Nanobody design against a DUF6150 family protein

The surface covered by this nanobody is made of strands bearing aromatic side chains and loops rich in acidic ones. It belongs to a DUF6150 family protein from an unclassified Reichenbachiella, and the sequence shown may be a single domain.

Target: MISLILFLIFLPWTGFSPSGSQFDPCEIYGKVYVESNPRYAHFRVYEDDSEAFADIIIFDEENTLYADEPGHWSFVDDRDFADVYIYFEKDRNLADFAVYYTDYASFAGCNR

Starting nanobody: EVQLVESGGGLVQAGGSLRLSCVASGITISKKYMAWYRQPPGNERDWVATIVLRATHYADSVKGRFTVSRDNAKNTLYLQMNSLEPEDTATYYCWDFKLDIWGQGTLVTVSS

Modelled complex:
Amino acid sequence: MISLILFLIFLPWTGFSPSGSQFDPCEIYGKVYVESNPRYAHFRVYEDDSEAFADIIIFDEENTLYADEPGHWSFVDDRDFADVYIYFEKDRNLADFAVYYTDYASFAGCNR
Amino acid sequence: EVQLVESGGGLVQAGGSLRLSCVASGITISKKYMAWYRQPPGNERDWVATIVLRATHYADSVKGRFTVSRDNAKNTLYLQMNSLEPEDTATYYCWDFKLDIWGQGTLVTVSS
């Protein structure tokens, strides 16, 4: 279960928005379900064609048991078996983070 | 220039099968979020099926009868339609999520 963490109390002048969750995209892994409605997704995600701009490099694990470390995602067809629900955004500025797909499991993970 | 070109439509008797193709040029569709839609005569465009990586989702009305798949070597998206019914009569469109582009459509007519 992904918990939304309540936001830091800022001094009056901060522009920090509490609408987003405090999370590290570099910690996300597991069974992933793609939502068609952003209201039902945990995260808004931008798929970037450039590795350089991605926050996390994703390897699509065919066997869900191997989706067990950051960047190792297994895309599933059944929402009830997913660990994470994502919604794909067309505009990077609307996304919580960006991903890049790799064909090589050893390249998957944090891109910071 | 980026293009999606559908083919494989035609006239088929109820209970029959067709395989639609959507050939992409100017983009590589491997792993991309893509979908099939259809527009019955005189009606709005309806979602049929979605594919992203290996994950697939289907409208209830076609689940178990239609299969979306992708051949990366041919840069082609497929829709295998089995057990066709007259209500499947529509123009079928291929759609790319990221670029928000559509093919020209291919007409499927299912006669009783």

All structures and outcomes here are computed, and none has been checked by experiment. Residues are numbered sequentially along each chain, not by an antibody scheme. Each step makes one or two swaps in the binder and is compared with the best design so far.

1. In CDR2, Leu53 rests against the target's Asp60, Phe75 and Tyr101, and the backbone of Thr56 hydrogen-bonds to the target's Asp77. What does Leu53Asp/Thr56Ser do? The pair is predicted to be damaging, and the binder has no reliable placement. A carboxylate beside Asp60 and the aromatic rings is a plausible cause, though the serine may contribute.

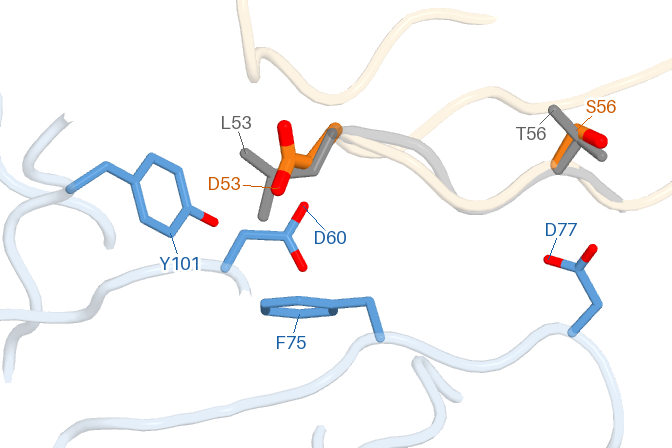
Leu53Asp/Thr56Ser laid onto the earlier pose near Asp60, Phe75, Asp77 and Tyr101, with old side chains gray, new ones orange and target residues blue. Throughout, dashed lines are the polar contacts of just the one model drawn; the text goes by what most predictions agree on, which may be fewer bonds.

2. The binder's Tyr33, in CDR1, touches the target's Phe88. Lys98, in CDR3, forms salt bridges with the target's Glu47 and Asp49 and hydrogen-bonds to the Glu47 backbone. How does Tyr33Leu/Lys98Asp fare? It is predicted to be damaging, with no dependable model of the complex. Aspartate would face like charges and leucine gives up ring contact, so either could be responsible.

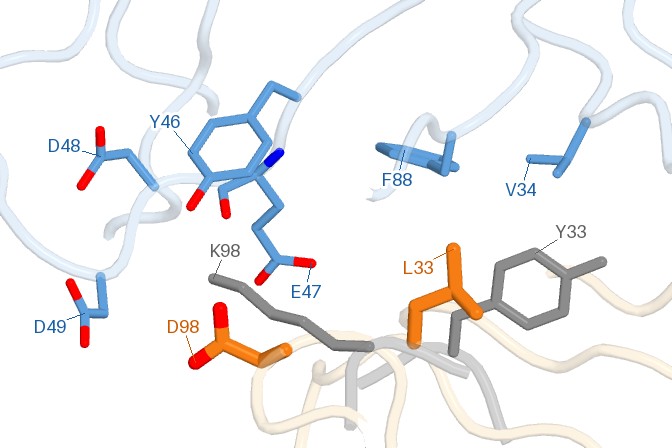
Tyr33Leu/Lys98Asp, with target residues including Glu47, Asp49 and Phe88.

3. His57, in CDR2, lies against the target's Tyr33. What follows from His57Tyr? The swap is predicted to be advantageous and is carried forward. Tyrosine keeps that contact, reaches the target's Val34 and Asp77, and hydrogen-bonds to the backbone of Val34 and Val76, although binder Thr56 loses its bond to Asp77. The longer, hydroxyl-tipped ring probably reaches backbone groups that histidine cannot.

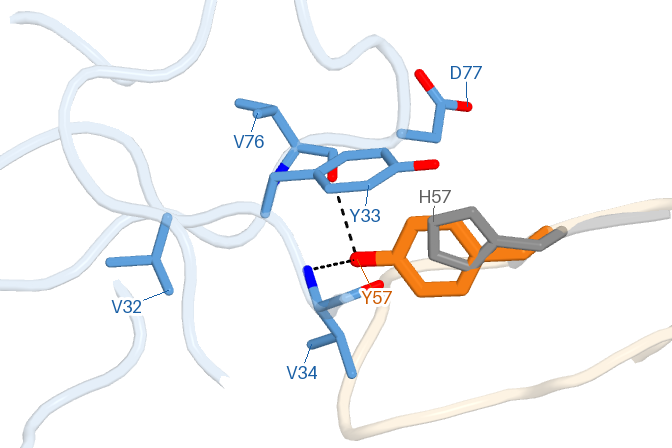
His57Tyr beside the target's Tyr33, Val34, Val76 and Asp77.

4. Leu53 still sits against the target's Asp60, Phe75 and Tyr101. What happens with Leu53Tyr? Here the prediction is that it is damaging. The ring touches the same residues, but salt bridges disappear elsewhere: binder Lys32 loses the target's Asp49, and Lys98 its charge pairing with Glu47. In this setting, the extra bulk may shift the binder without earning a new interaction.

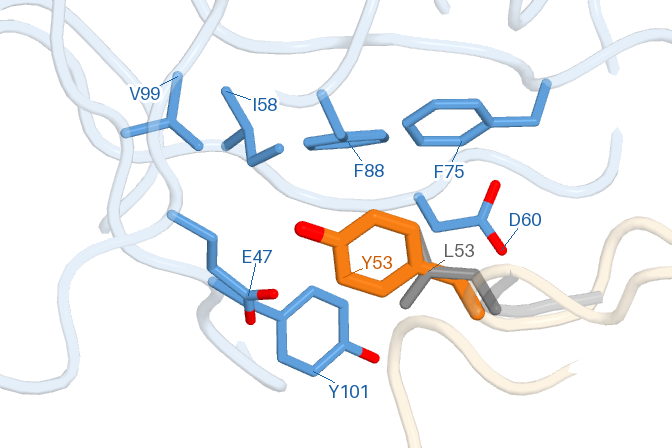
Leu53Tyr among the target's Glu47, Asp60, Phe75 and Tyr101.

5. Lys31, in CDR1, leans on the target's Tyr101 and pairs with its Asp103, while Leu53 meets Asp60, Phe75 and Tyr101. How does the design respond to Lys31Arg/Leu53Met? These swaps are together predicted to be damaging. Both new residues keep their predecessors' partners, so the contacts do not explain the decline.

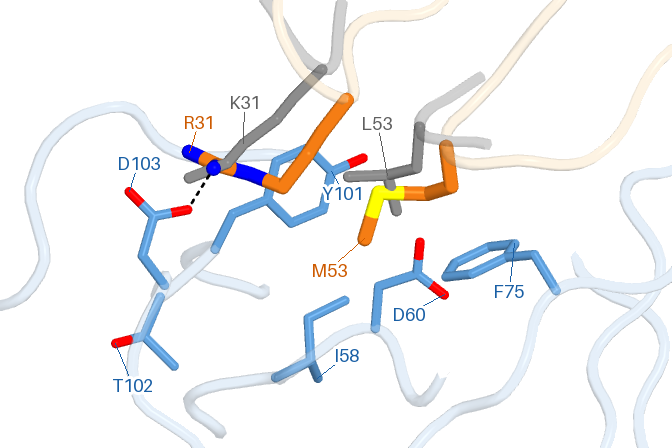
Lys31Arg/Leu53Met with the target's Asp60, Phe75, Tyr101 and Asp103.

6. Phe97, in CDR3, lies along the target's Phe88, Glu89 and Lys90. What is the effect of adding a hydroxyl through Phe97Tyr? It is predicted to be damaging. Yet tyrosine keeps the packing and hydrogen-bonds to the backbone of the same residues, and binder Lys98 gains contact with the target's Tyr46. The contacts offer no explanation, though removing water from a polar group may cost more than the new bonds return.

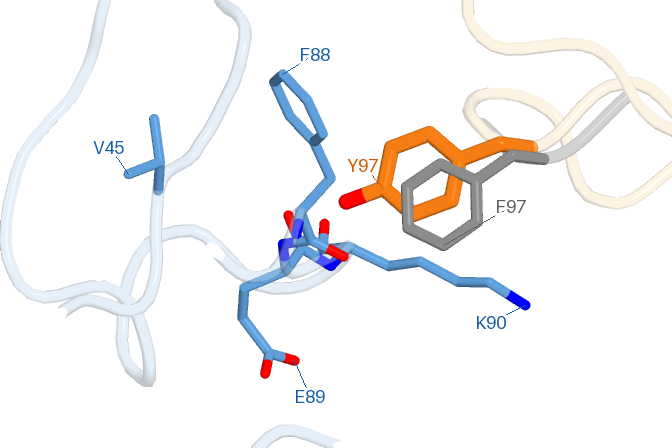
Phe97Tyr next to the target's Phe88, Glu89 and Lys90.

7. Tyr57 touches the target's Tyr33, Val34 and Asp77 and bonds to the backbone of Val34 and Val76. Asp100, in CDR3, pairs with the target's Lys90. What comes of Tyr57Glu/Asp100Glu? The combination is predicted to be severely damaging, and no credible pose emerges. Trading a ring for a negative charge near Asp77 seems the likelier cause, but the longer acid at 100 is not tested separately.

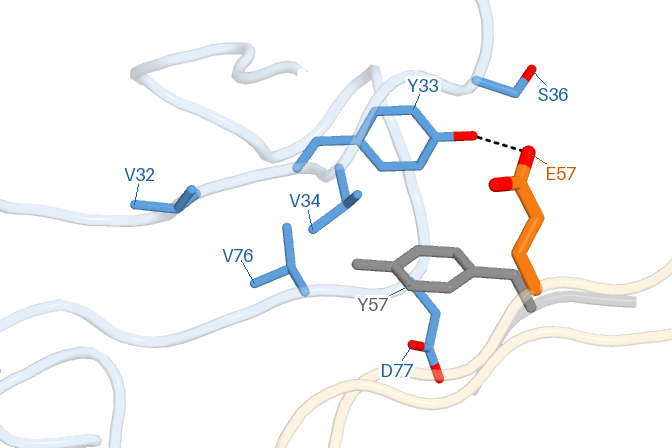
Tyr57Glu near the target's Tyr33, Val34, Val76 and Asp77.

8. The binder's Tyr33 meets the target's Phe88, and Leu53 meets Asp60, Phe75 and Tyr101. Where does Tyr33Phe/Leu53Gly leave the design? Its effect is predicted to be very damaging, with the binder's position uncertain. Glycine removes the side chain at 53 and may loosen the loop, though the missing hydroxyl at 33 could also matter.

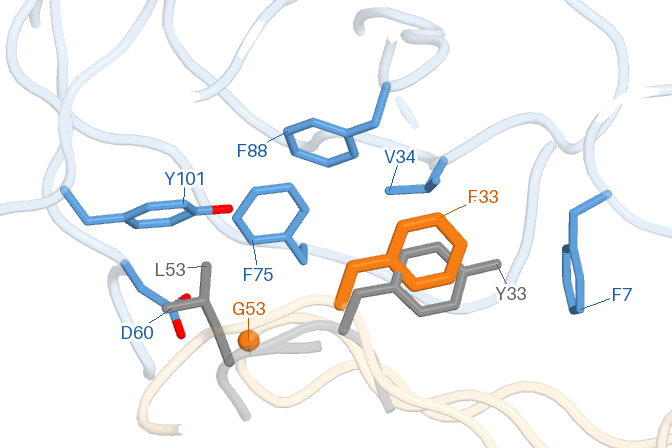
Tyr33Phe/Leu53Gly with the target's Asp60, Phe75, Phe88 and Tyr101.

9. Lys32, in CDR1, forms salt bridges with the target's Glu47 and Asp49. What does Lys32Val bring? This swap is predicted to be damaging. Valine packs against Glu47 and Tyr101, and binder Val52 gains the target's Phe75, but Lys31 loses its contact with Tyr101. A small nonpolar group is probably a poor substitute for positive charge near this acidic patch.

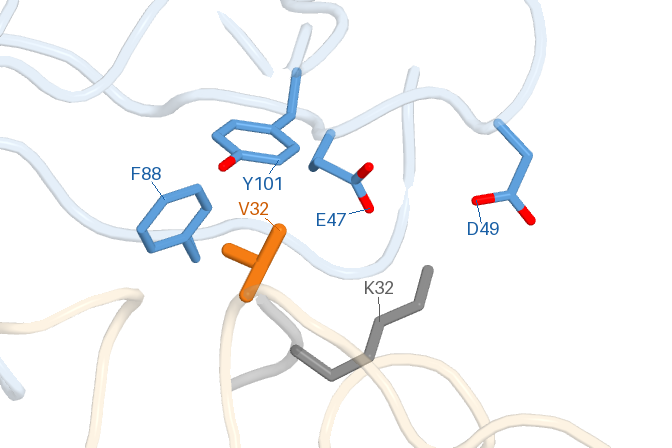
Lys32Val near the target's Glu47, Asp49 and Tyr101.

10. Thr56 now only grazes the target's Asp77. What does Thr56Lys change? It is predicted to be tolerated, leaving the design about level, and threonine stays. Lysine likewise just brushes Asp77, while binder Arg54 picks up packing with the target's Asp60, and Lys98 with Tyr46. No salt bridge forms at 56, suggesting that this side chain has little part in the interface.

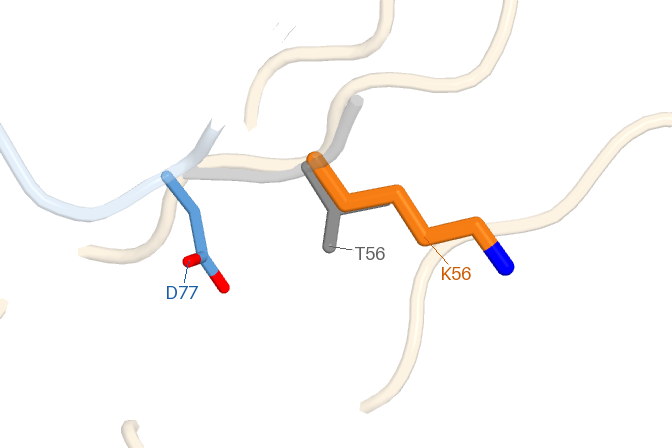
Thr56Lys beside the target's Asp77.

11. Tyr57 packs against the target's Tyr33, Val34 and Asp77 and bonds to the backbone of Val34 and Val76. What about Leu at this position, Tyr57Leu? By itself, the swap is predicted to be severely damaging, and the complex cannot be modelled with confidence. Hydrophobic bulk alone seems insufficient, since leucine has neither the flat ring nor a hydrogen-bonding tip.

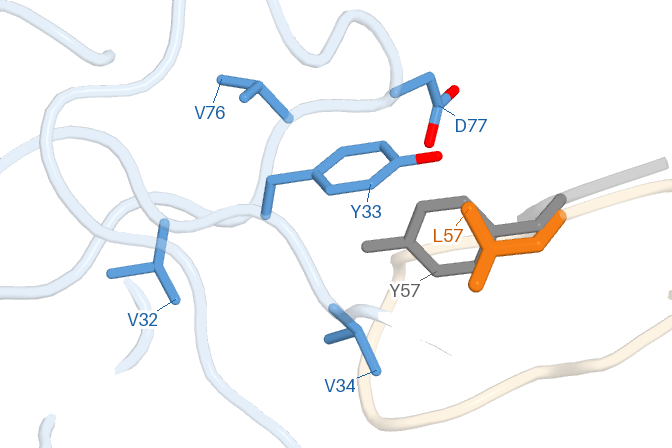
Tyr57Leu with the target's Tyr33, Val34, Val76 and Asp77.

12. Leu53 contacts the target's Asp60, Phe75 and Tyr101. Its CDR2 neighbor Arg54 bonds to Asp60, by salt bridge and through that residue's backbone, and touches Glu62. What results from Leu53Tyr/Arg54Asn? The pair is predicted to be strongly advantageous, and both swaps are kept. Tyr53 retains the packing and hydrogen-bonds to the target's Glu47, while Asn54 touches only Glu62. Binder Lys31 trades Asp103 for Asp60, Ala55 reaches the target's Val76, and Lys32 loses its salt bridges. This variant differs from step 4 only at 54, so asparagine makes the difference when tyrosine is present, perhaps by letting the ring settle and freeing Asp60 for Lys31.

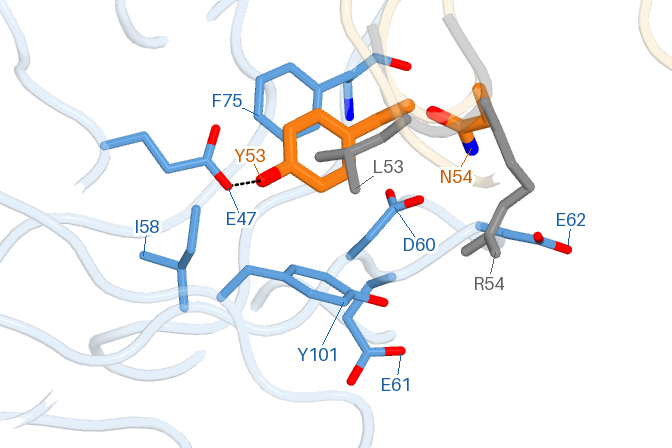
Leu53Tyr/Arg54Asn among the target's Glu47, Asp60, Glu62, Phe75 and Tyr101.

13. The binder's Tyr33 rests on the target's Phe88, and Tyr53 bonds to Glu47 while touching Asp60, Phe75 and Tyr101. How does Tyr33Leu/Tyr53Gly turn out? It is predicted to be highly damaging, with no trustworthy pose. Both rings go at once, probably removing much of the fit to the target's aromatic surface, and their shares cannot be separated.

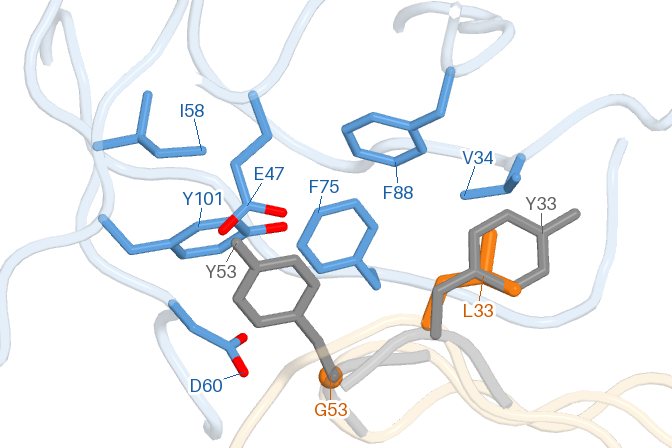
Tyr33Leu/Tyr53Gly with the target's Glu47, Asp60, Phe75, Phe88 and Tyr101.

14. Val52, in CDR2, touches the target's Val34, and Phe97 currently touches Phe88 and Lys90. What happens when both grow, in Val52Leu/Phe97Trp? The enlargement is predicted to be severely damaging, and the binder finds no convincing position. One or both sites may lack room for a larger side chain.

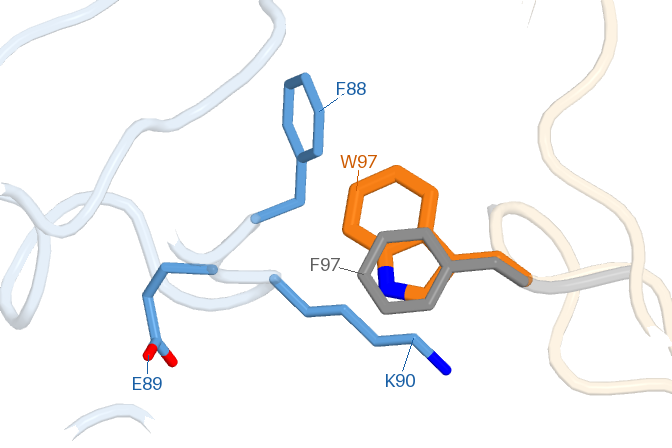
Phe97Trp by the target's Phe88, Glu89 and Lys90.

15. The binder's Tyr33 lies on the target's Phe88, and Lys98 hydrogen-bonds to the backbone of Glu47. What does Tyr33Asp/Lys98Arg produce? The result is predicted to be very damaging, and the arrangement of the chains is unresolved. Aspartate is probably a poor partner for a phenyl ring. Arginine keeps the charge at 98, but its broader tip may not fit as lysine does.

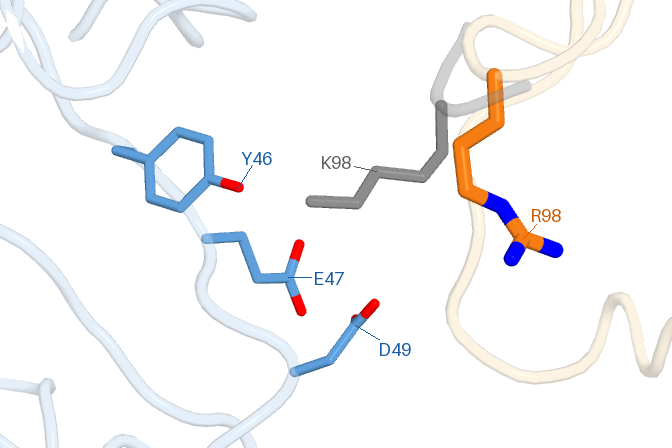
Lys98Arg laid onto the earlier pose, near the target's Tyr46, Glu47 and Asp49.

16. Lys31 now pairs with the target's Asp60 and Glu62 and leans on Tyr101, while Phe97 meets Phe88 and Lys90. How do the swaps Lys31Pro/Phe97His perform? Together they are predicted to be highly damaging. Proline makes no lasting contact, whereas histidine keeps the packing and bonds to the Phe88 backbone. Binder Lys32 gains the target's Tyr101, and binder Tyr33 gains Val34. The lost salt bridges may outweigh these additions, and a more polar ring at 97 may add to the cost.

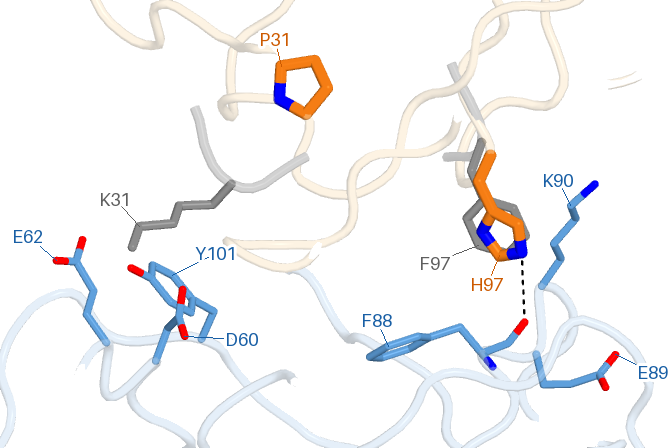
Lys31Pro/Phe97His with the target's Asp60, Glu62, Phe88, Lys90 and Tyr101.

17. Asp100 forms a salt bridge with the target's Lys90. What is the consequence of Asp100Pro? This single swap is predicted to be severely damaging, leaving no reliable pose. Proline removes the charge and restricts the backbone, so the cause could be the missing salt bridge, a distorted CDR3, or both.

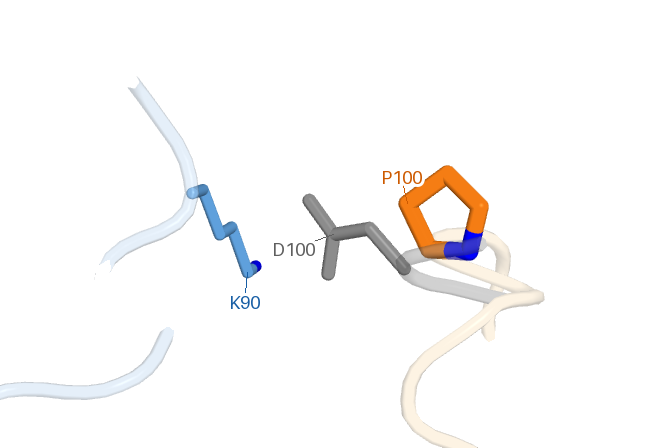
Asp100Pro laid onto the earlier pose, beside the target's Lys90.

18. Lys32 has had no persistent contact with the target since step 12. What does Lys32Arg do? It is predicted to be advantageous and joins the best design so far. Arginine makes no stable contact either, although binder Phe97 regains the target's Glu89. Direct contacts do not account for the gain, which may come from an effect on loop shape while the positive charge is preserved.

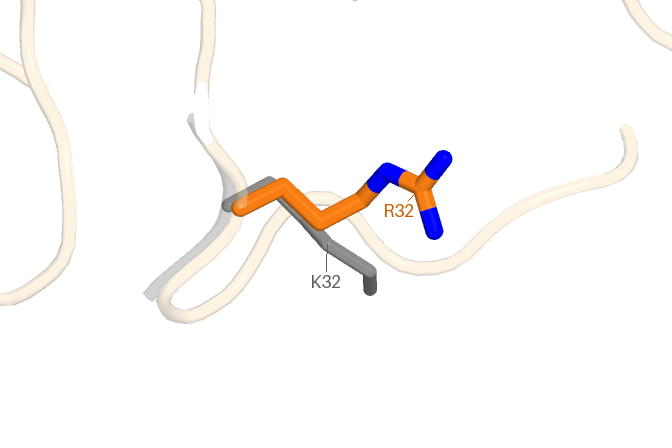
Lys32Arg, with no target residue near enough to be drawn.

19. Phe97 lies against the target's Phe88, Glu89 and Lys90. What follows from Phe97Arg? The swap is predicted to be severely damaging, with no well-defined complex. Arginine might in principle pair with Glu89, but it gives up the phenyl ring and brings positive charge close to Lys90, which probably matters more.

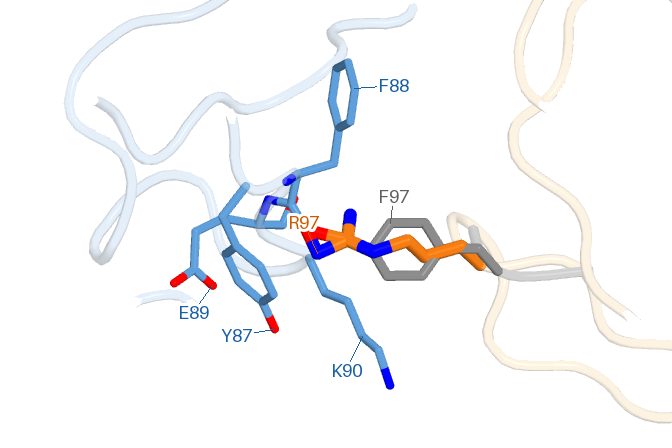
Phe97Arg near the target's Phe88, Glu89 and Lys90.

The best design overall comes from step 18 and carries Lys32Arg/Leu53Tyr/Arg54Asn/His57Tyr. It is predicted to be far better than the start, and its interface is modelled with confidence.

Final nanobody: EVQLVESGGGLVQAGGSLRLSCVASGITISKRYMAWYRQPPGNERDWVATIVYNATYYADSVKGRFTVSRDNAKNTLYLQMNSLEPEDTATYYCWDFKLDIWGQGTLVTVSS

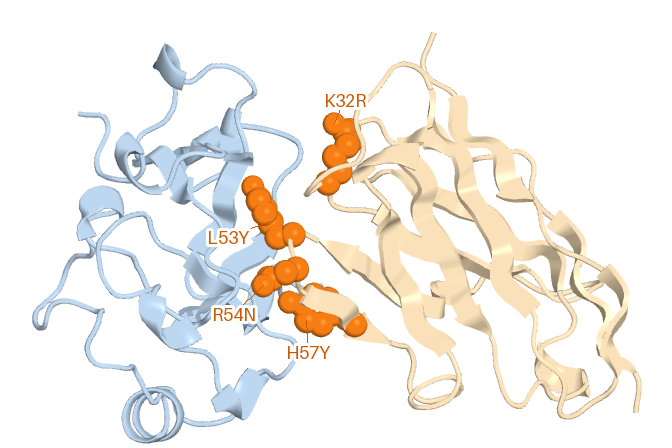
The whole final complex, with the target pale blue, the binder pale orange and the side chains that differ from the start shown as orange spheres.

What, then, does this target want from a binder? The predictions favor aromatic side chains matched to their sites. Tyrosine at 57 packs against the target's Tyr33 and bonds to the backbone of Val34 and Val76. Tyrosine at 53 meets Phe75 and Tyr101 and bonds to Glu47, but is favored with asparagine at 54 and not with arginine. Phenylalanine suits 97, along the target's Phe88, Glu89 and Lys90. The binder's Tyr33 also rests on Phe88, and its small Val52 and Ala55 meet Val34 and Phe75 respectively, although none of these is varied alone.

Around the rings, the predictions favor complementary charges: binder Lys31 toward the target's Asp60, Lys98 toward Asp49 and the Glu47 backbone, and Asp100 toward Lys90. Arginine is preferred at 32 despite lacking a steady partner, and 56 accepts threonine or lysine. The clearest things to avoid are leucine at 57, tyrosine or arginine at 97, proline at 100 and, while it forms salt bridges, valine in place of Lys32. Acids at 33, 53, 57 or 98 and glycine at 53 also look unfavorable, though that evidence comes only from paired swaps.